Side-chain changes in an antibody Fv modelled against a Toprim domain protein

The target is a Toprim domain-containing protein from unclassified Theionarchaea, and the sequence used here may be just one domain of it.

Target: MKENVLTLIESLKKEESAIILVEGQRDVVALRKLGINHDIKKISGKRVFDDLSFLKGKNVIILTDFDRNGRALFKRIRNELEVMGFSPNVYYWQQLKNATKGQIKGIEELSQFSE

The binder is an antibody Fv, made of heavy and light variable domains.

Starting design: VH: QVQLVQSGAEVKKPGASVKVSCKASGYTFGPYYISWVRQAPGQGLEWMGVIGADGTARYAQKLQGRVTMTTDTSTSTAYMELRSLRSDDTAVYYCARNYQYGIDVWGQGTTVTVSS VL: DIQMTQSPSSLSASVGDRVTITCRASEDVKFFLSWYQQKPGKAPKLLIYAADNLETGVPSRFSGSGSGTDFTLTISSLQPEDFATYYCQQAFGYRTFGQGTKLEIK

Folding the sequences together gives this model.
Amino acid sequence: MKENVLTLIESLKKEESAIILVEGQRDVVALRKLGINHDIKKISGKRVFDDLSFLKGKNVIILTDFDRNGRALFKRIRNELEVMGFSPNVYYWQQLKNATKGQIKGIEELSQFSE
Amino acid sequence: QVQLVQSGAEVKKPGASVKVSCKASGYTFGPYYISWVRQAPGQGLEWMGVIGADGTARYAQKLQGRVTMTTDTSTSTAYMELRSLRSDDTAVYYCARNYQYGIDVWGQGTTVTVSS
Amino acid sequence: DIQMTQSPSSLSASVGDRVTITCRASEDVKFFLSWYQQKPGKAPKLLIYAADNLETGVPSRFSGSGSGTDFTLTISSLQPEDFATYYCQQAFGYRTFGQGTKLEIK
């Protein structure tokens, strides 16, 4: 599990022009502890965002939690972005969910792998 | 060497179906979407739809109900099936990789001819 | 569906000319507009994405501008290899191509 998670994190660091969409501030902190330096935007609940200009030209990556609510939010955010013409990168969410199955419920908990 | 390689040309009669394959190589299939675009002889490009590697698809309204797009992640292959073919479905059919806001890698095209 | 109208539908120009092709959307598409080049018998090639971003490997003589409903592709100094058909595509919601602009040698 740990080796697979760290491999995915190293691959994520190498993504070009990335912006990561997360649920909250604790997720931001966890990703920073893992050495992720990409732009990170918090999802503000009901709508993805009021202004899409910050996404222009970016590789949009969705990282919501892996529990029931996080999976529902992932599906909704992906759909909203696709309708608006984005092709959001869903790979890291899917792979991290699979690599951590049953042991991690959310992005915040990934910081446990940072040393 | 990102490549999309499509299945070969097809000749069909009206009312039949056609299924075109699109095999991806040289990149990780899962993060990317595949668009399908067709071009009738002497005409412009017509977007048909887009599918994510997980099978989530969106179709052009004109084709809704006649088109089905699928993926097989284990073979890195996308498929487009068009049913109830008409003579005005004669076209070159392209698969293409969606990158951010555009279509950055195109397959070689598959010619489908619908004639009685 | 959002309709995309290109102008002109065809044009003749000489090597070295500055060429401008416009694309008008029937509804506001924000910055979700891309430009493609297609040569006979070939698949299209992406030139510009998100209205004004130059795709990697595309010569700097190509540029895009605009937002909302009015967009422009400009070739600052036309080269022999630039004679082709050009398409705009909106990607806001469902995707729609313009009808194309054929650029011919004068």

The site centres on a target loop running from Gly85 to Asn89. On one side lies a helix bearing Arg78, Glu82 and Val83, and on the other a stretch that includes Leu52, Lys56 and Gly57. Binder residues carry the prefix H: or L:, target residues carry none, and numbering runs sequentially along each chain instead of following an antibody scheme. All structures and binding effects here are computed estimates that only experiments could confirm. Each round alters the best design so far, called the parent sequence, and is judged against it.

Round 1. If H:Q100D is made, the binder is predicted to bind the target far worse. H:Gln100, in CDR-H3, lies in light contact with Gly57 to Asn59 and Gly85 to Ser87. With aspartate there, no reliable bound structure emerges. Aspartate is shorter and charged, and one possibility is that it sheds water near these loops without finding a partner to repay the cost. The starting design remains the parent.

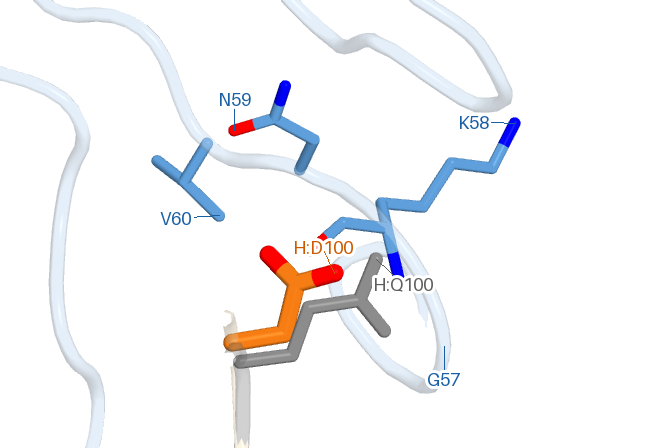
H:Q100D beside target Gly57, Lys58, Asn59 and Val60, with the old side chain in gray, the new one in orange and target residues in blue. Here and below, any dashes link polar atoms that lie close in one sampled model; only those that persist from model to model count as bonds in the text.

Round 2. H:R58N + L:F32L: a worse binder, by prediction. In CDR-H2, H:Arg58 forms a salt bridge with Glu82 and a hydrogen bond to Asn79, whereas the short, neutral asparagine only grazes Glu82. In CDR-L1, L:Phe32 rests against Leu52, Met84, Gly85 and Phe86, and leucine keeps just Phe86. Neighbouring L:Phe31 picks up Phe86, while L:Ala50 loses its packing on Lys56. Both changes give up contacts, so this round cannot divide the blame. Neither is kept.

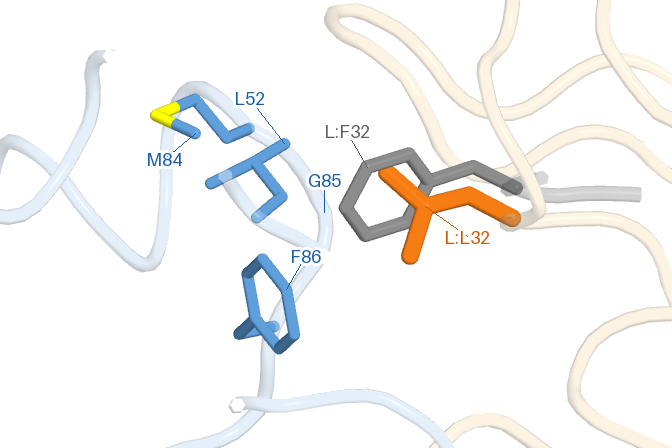
L:F32L with target Leu52, Met84, Gly85 and Phe86.

Round 3. The H:Y101M + L:F31K variant is likely to bind far less avidly than the parent sequence. H:Tyr101, in CDR-H3, hydrogen-bonds to the backbone of Leu55, Gly57 and Lys58 and packs against Lys56, Gly57 and Phe86. L:Phe31 covers Leu52 and Lys56. The variant cannot be placed on the target with confidence. Methionine lacks the tyrosine hydroxyl, and lysine would bring positive charge beside a leucine and another lysine. Either could matter, and both are dropped.

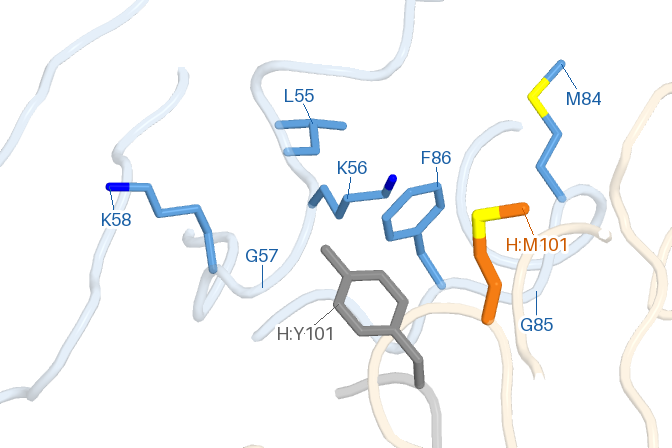
H:Y101M with target Leu55 to Lys58 and Met84 to Phe86.

Round 4. Carrying L:R95K, the binder is expected to roughly match the parent sequence in binding. L:Arg95, in CDR-L3, donates a hydrogen bond to the Gly85 backbone. Lysine keeps the charge but only brushes Gly85 and Ser87, and the backbone bond between L:Ala91 and Gly85 also goes. Meanwhile H:Arg58 bonds to the Glu82 backbone, and H:Gln100 packs on Asn59 and forms a backbone hydrogen bond with Ser87. The gains may offset the losses. The parent stays as it is.

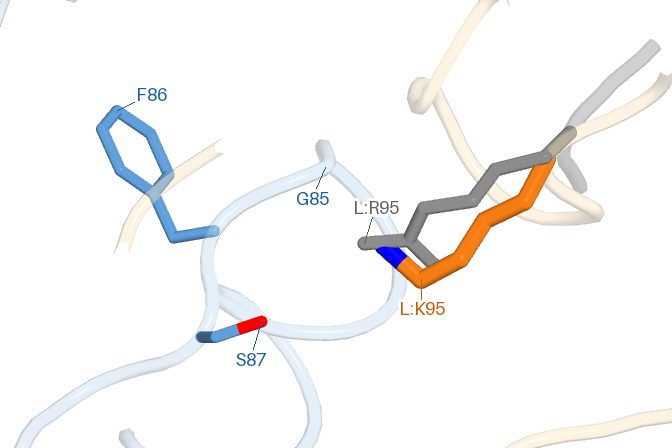
L:R95K with target Gly85, Phe86 and Ser87.

Round 5. Computed for H:R58K + L:F32T: weaker binding to the target. The model settles on no dependable complex, so the new contacts are unknown. Lysine preserves the charge of H:Arg58 but lacks the broad guanidinium group suited to engaging Asn79 and Glu82 together. Threonine is small and polar for the hydrophobic patch of Leu52, Met84 and Phe86. Both are plausible costs, and the pair is discarded.

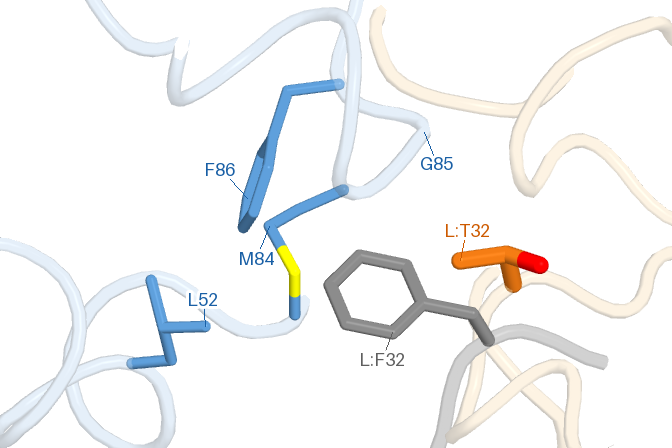
L:F32T with target Leu52, Met84, Gly85 and Phe86.

Round 6. If H:T56N + L:F32L is introduced, the binder should bind better, according to the prediction. H:Thr56, in CDR-H2, scarcely reaches Arg78 and Glu82. Asparagine carries its polar group farther out, packing on Arg78 and hydrogen-bonding to Glu82. L:Leu32 again touches Phe86 alone. The new hydrogen bond is a reasonable explanation, though neither change is tested by itself. Leucine is evidently acceptable in this company, which turns suspicion for round 2 toward the loss of H:Arg58. Both changes enter the parent sequence.

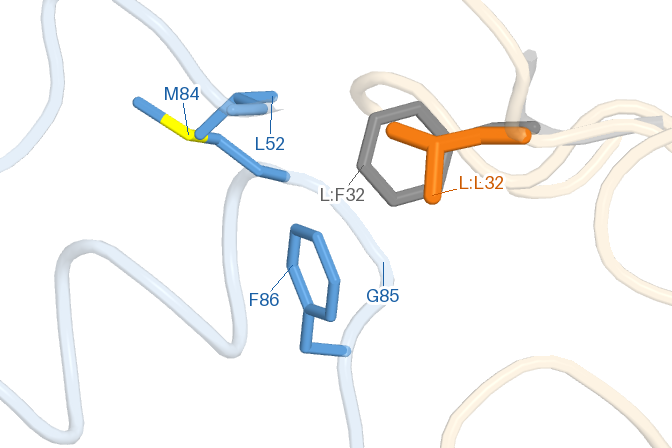
L:F32L with target Leu52, Met84, Gly85 and Phe86.

Round 7. H:Y33W + L:Y49F: a much worse binder in the model. H:Tyr33, in CDR-H1, hydrogen-bonds to Arg78, Glu82 and the Pro88 backbone while packing on Glu82, Ser87 and Pro88. Tryptophan packs on Arg78, Glu82 and Ser87 but makes none of those bonds. Nearby, H:Asp54 loses its bond to Gln94, and H:Asn56 and H:Arg58 lose contacts with Glu82. The framework residue L:Tyr49 has no lasting target contact, whereas phenylalanine meets Gly57, and L:Arg95 gains a salt bridge to Glu82 and a bond to Ser87. The bulky indole probably disrupts the polar network, although the pairing leaves this unproven. Neither change is retained.

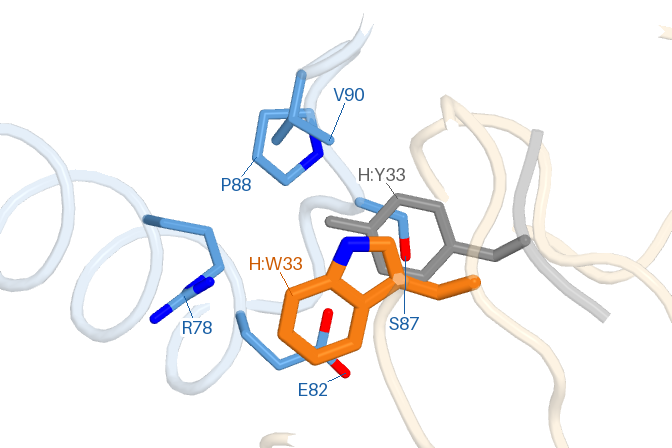
H:Y33W with target Arg78, Glu82, Ser87, Pro88 and Val90.

Round 8. The H:N56R + L:F31L variant is predicted to bind much less avidly than the parent sequence. It yields no trustworthy bound arrangement. Arginine might seem a good partner for Glu82, but it replaces an asparagine resting on Arg78 and could be repelled there. Leucine removes the aromatic face that L:Phe31 lays against Leu52, Lys56 and Phe86. The two effects cannot be separated, and the parent is unchanged.

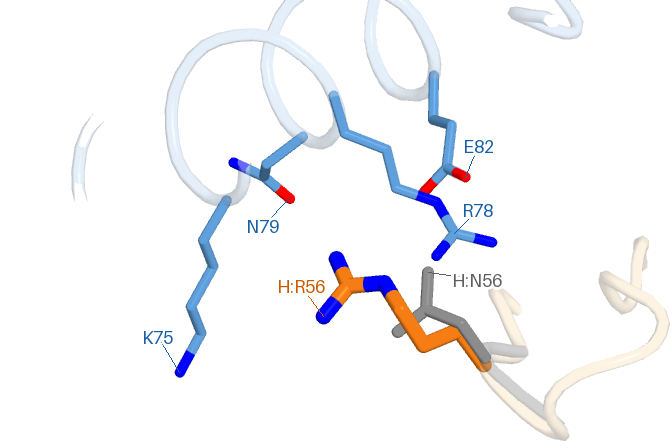
H:N56R with target Lys75, Arg78, Asn79 and Glu82.

Round 9. With H:Y101I, the binder performs about as well as the parent sequence in predicted binding. The tyrosine's backbone bonds to Leu55 and Lys58 disappear, along with its packing on Lys56, Gly57 and Phe86, and isoleucine only skims Gly85. H:Tyr33 and L:Arg95 also lose bonds to the backbone of Pro88 and Phe86, respectively. The contacts do not explain so mild an outcome. It does suggest that losing the tyrosine is not enough to account for round 3, leaving methionine itself, L:F31K or their combination as candidates. Tyrosine stays.

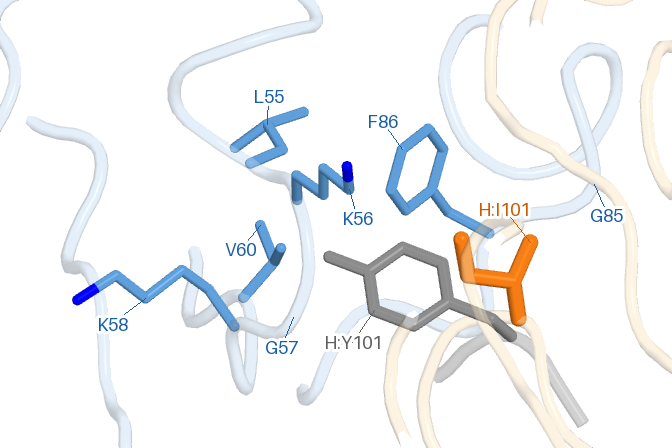
H:Y101I with target Leu55 to Lys58, Val60, Gly85 and Phe86.

Round 10. Computed for H:P31K: tighter binding to the target. H:Pro31, in CDR-H1, touches only Tyr91. Lysine lays its long chain along Asn89, Tyr91 and Tyr92, hydrogen-bonds to Tyr92 and reaches Glu15 for a salt bridge. A hydrocarbon stem with a charged tip suits an aromatic surface with an acid beyond it. These gains apparently outweigh the bonds lost from H:Tyr33 to Arg78 and Pro88 and from H:Asp54 to Gln94. The change joins the parent sequence.

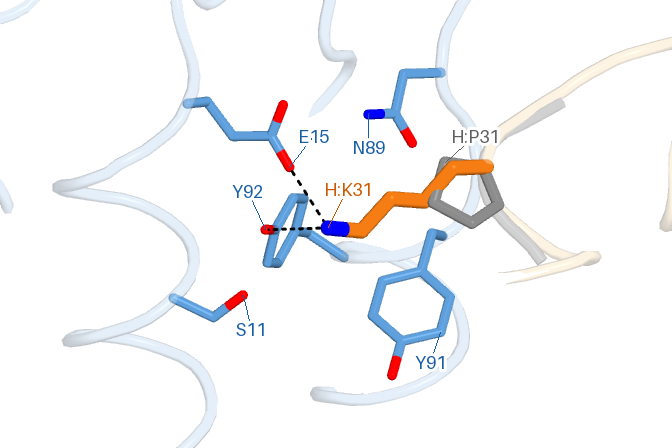
H:P31K with target Ser11, Glu15, Asn89, Tyr91 and Tyr92.

Round 11. If H:K31N is made, predicted binding becomes far worse. Asparagine hydrogen-bonds to Asn89 and packs on Asn89 and Tyr91, but reaches neither Glu15 nor Tyr92. Elsewhere H:Tyr33 regains Arg78, H:Arg58 bonds to Asn79 while leaving Val83, and L:Lys30 meets Leu52. Those additions do not appear to replace the reach and charge of lysine, which is retained.

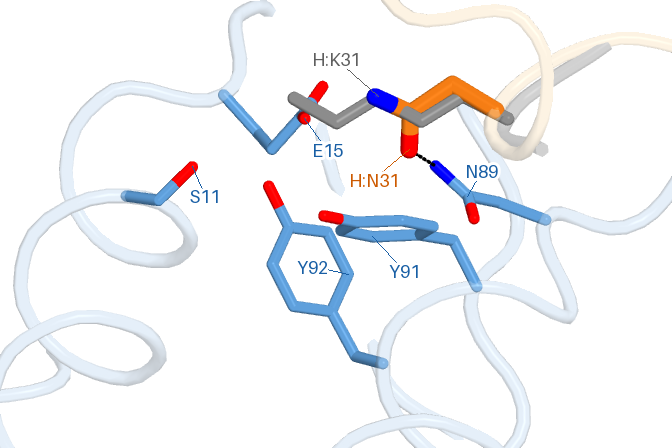
H:K31N with target Ser11, Glu15, Asn89, Tyr91 and Tyr92.

Round 12. H:K31H: a worse binder, as modelled. Histidine preserves the packing on Asn89, Tyr91 and Tyr92, but loses the Glu15 salt bridge and the Tyr92 hydrogen bond. Because the packing partners are the same, the comparison suggests that lysine's charged tip contributes in its own right. The parent keeps lysine.

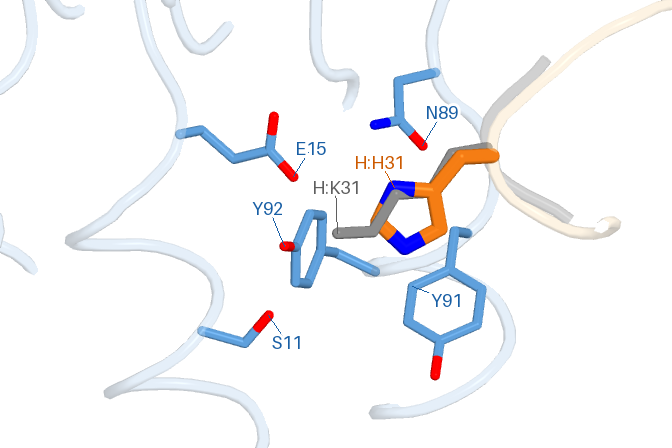
H:K31H with target Ser11, Glu15, Asn89, Tyr91 and Tyr92.

Round 13. The H:K31G variant is expected to bind far less avidly than the parent sequence. With no side chain, glycine makes only glancing contact with Asn89 and Tyr91, and H:Arg58 slips off Val83. The loop may also become more flexible. Glycine and asparagine both miss Tyr92 and fare worse than histidine, so packing probably matters alongside charge. Lysine remains.

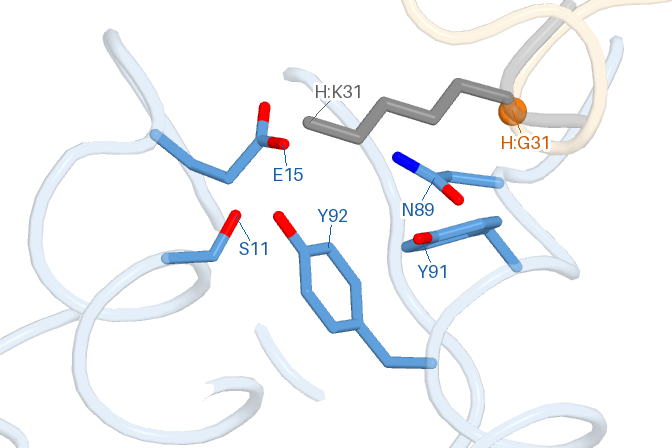
H:K31G with target Ser11, Glu15, Asn89, Tyr91 and Tyr92.

Round 14. Bearing H:G52S, the binder outperforms the parent sequence in computed binding. H:Gly52, in CDR-H2, makes no persistent target contact, while serine adds a hydroxyl that hydrogen-bonds to Arg78. The bonds from H:Tyr33 to Arg78 and from H:Asp54 to Gln94 return, although H:Asn56 stops packing on Arg78. A small polar group seems to complete this network without crowding it. Serine is carried forward.

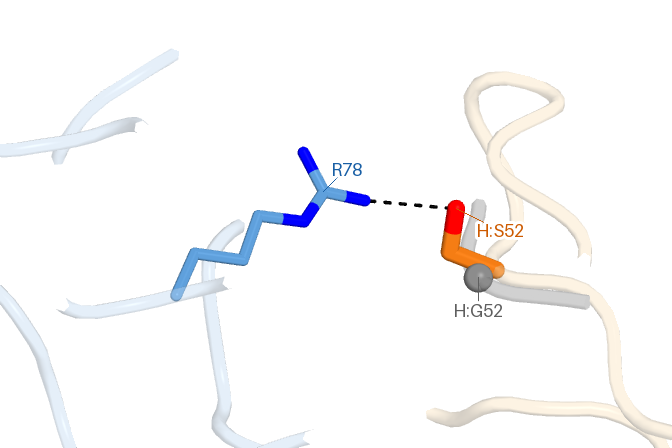
H:G52S with target Arg78.

Round 15. Computed for L:A50L + L:R95K: weaker binding to the target. L:Ala50, in CDR-L2, lightly touches Lys56 and Gly57, and leucine packs properly on Lys56. L:Lys95 keeps the arginine's bond to the Gly85 backbone. H:Asn56 gains packing on Arg78 and L:Phe92 on Met84, but H:Tyr33 loses its bond to Arg78, H:Gln100 its packing on Lys58, and H:Tyr101 its bond to the Gly57 backbone. Since L:R95K alone makes little difference in an earlier parent, the larger leucine may be displacing CDR-H3. That remains an inference, and neither change is kept.

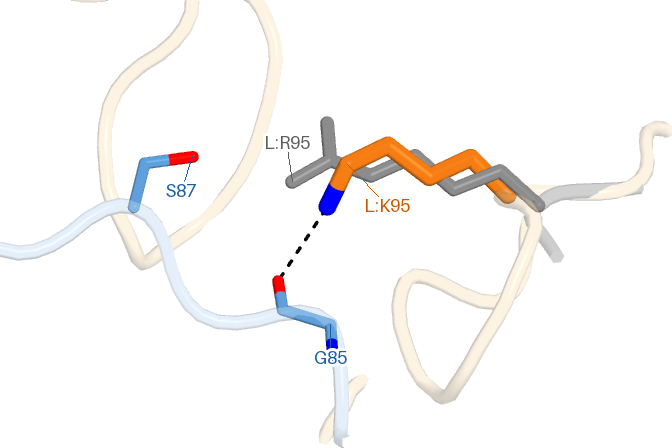
L:R95K with target Gly85 and Ser87.

The best design overall is the one from round 14, combining H:P31K + H:G52S + H:T56N + L:F32L. It is predicted to bind far better than the starting design, and its interface is modelled with confidence.

Final design: VH: QVQLVQSGAEVKKPGASVKVSCKASGYTFGKYYISWVRQAPGQGLEWMGVISADGNARYAQKLQGRVTMTTDTSTSTAYMELRSLRSDDTAVYYCARNYQYGIDVWGQGTTVTVSS VL: DIQMTQSPSSLSASVGDRVTITCRASEDVKFLLSWYQQKPGKAPKLLIYAADNLETGVPSRFSGSGSGTDFTLTISSLQPEDFATYYCQQAFGYRTFGQGTKLEIK

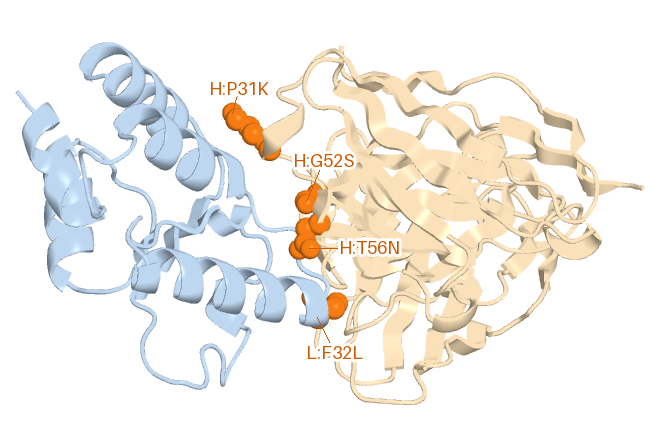
The whole final complex, with the target in pale blue, the binder in pale orange and side chains that differ from the start as orange spheres.

For this target, the predictions favor a long, positively charged side chain at H:31, where lysine lies across Asn89, Tyr91 and Tyr92 and reaches Glu15. Around Arg78 and Glu82 they favor a polar network of H:Tyr33, H:Ser52, H:Asp54 and H:Asn56, with H:Arg58 resting on Glu82 and Val83. The Leu52 and Phe86 patch is best served by hydrophobic residues, here L:Phe31 and L:Leu32, with L:Asp52 pairing with Lys56 alongside. The central loop is held by hydrogen bonds from L:Ala91, L:Gly93 and L:Arg95 to the backbone at Val83 and Gly85, and from H:Asn98 to Ser87. Isoleucine at H:101 and lysine at L:95 are each tolerated without predicted gain.

The clearest things to avoid are aspartate at H:100 and shorter, uncharged replacements for H:Lys31. Evidence from paired changes, which is less certain, also argues against tryptophan at H:33, arginine at H:56, replacing H:Arg58 or L:Phe31, threonine at L:32 and extra bulk at L:50.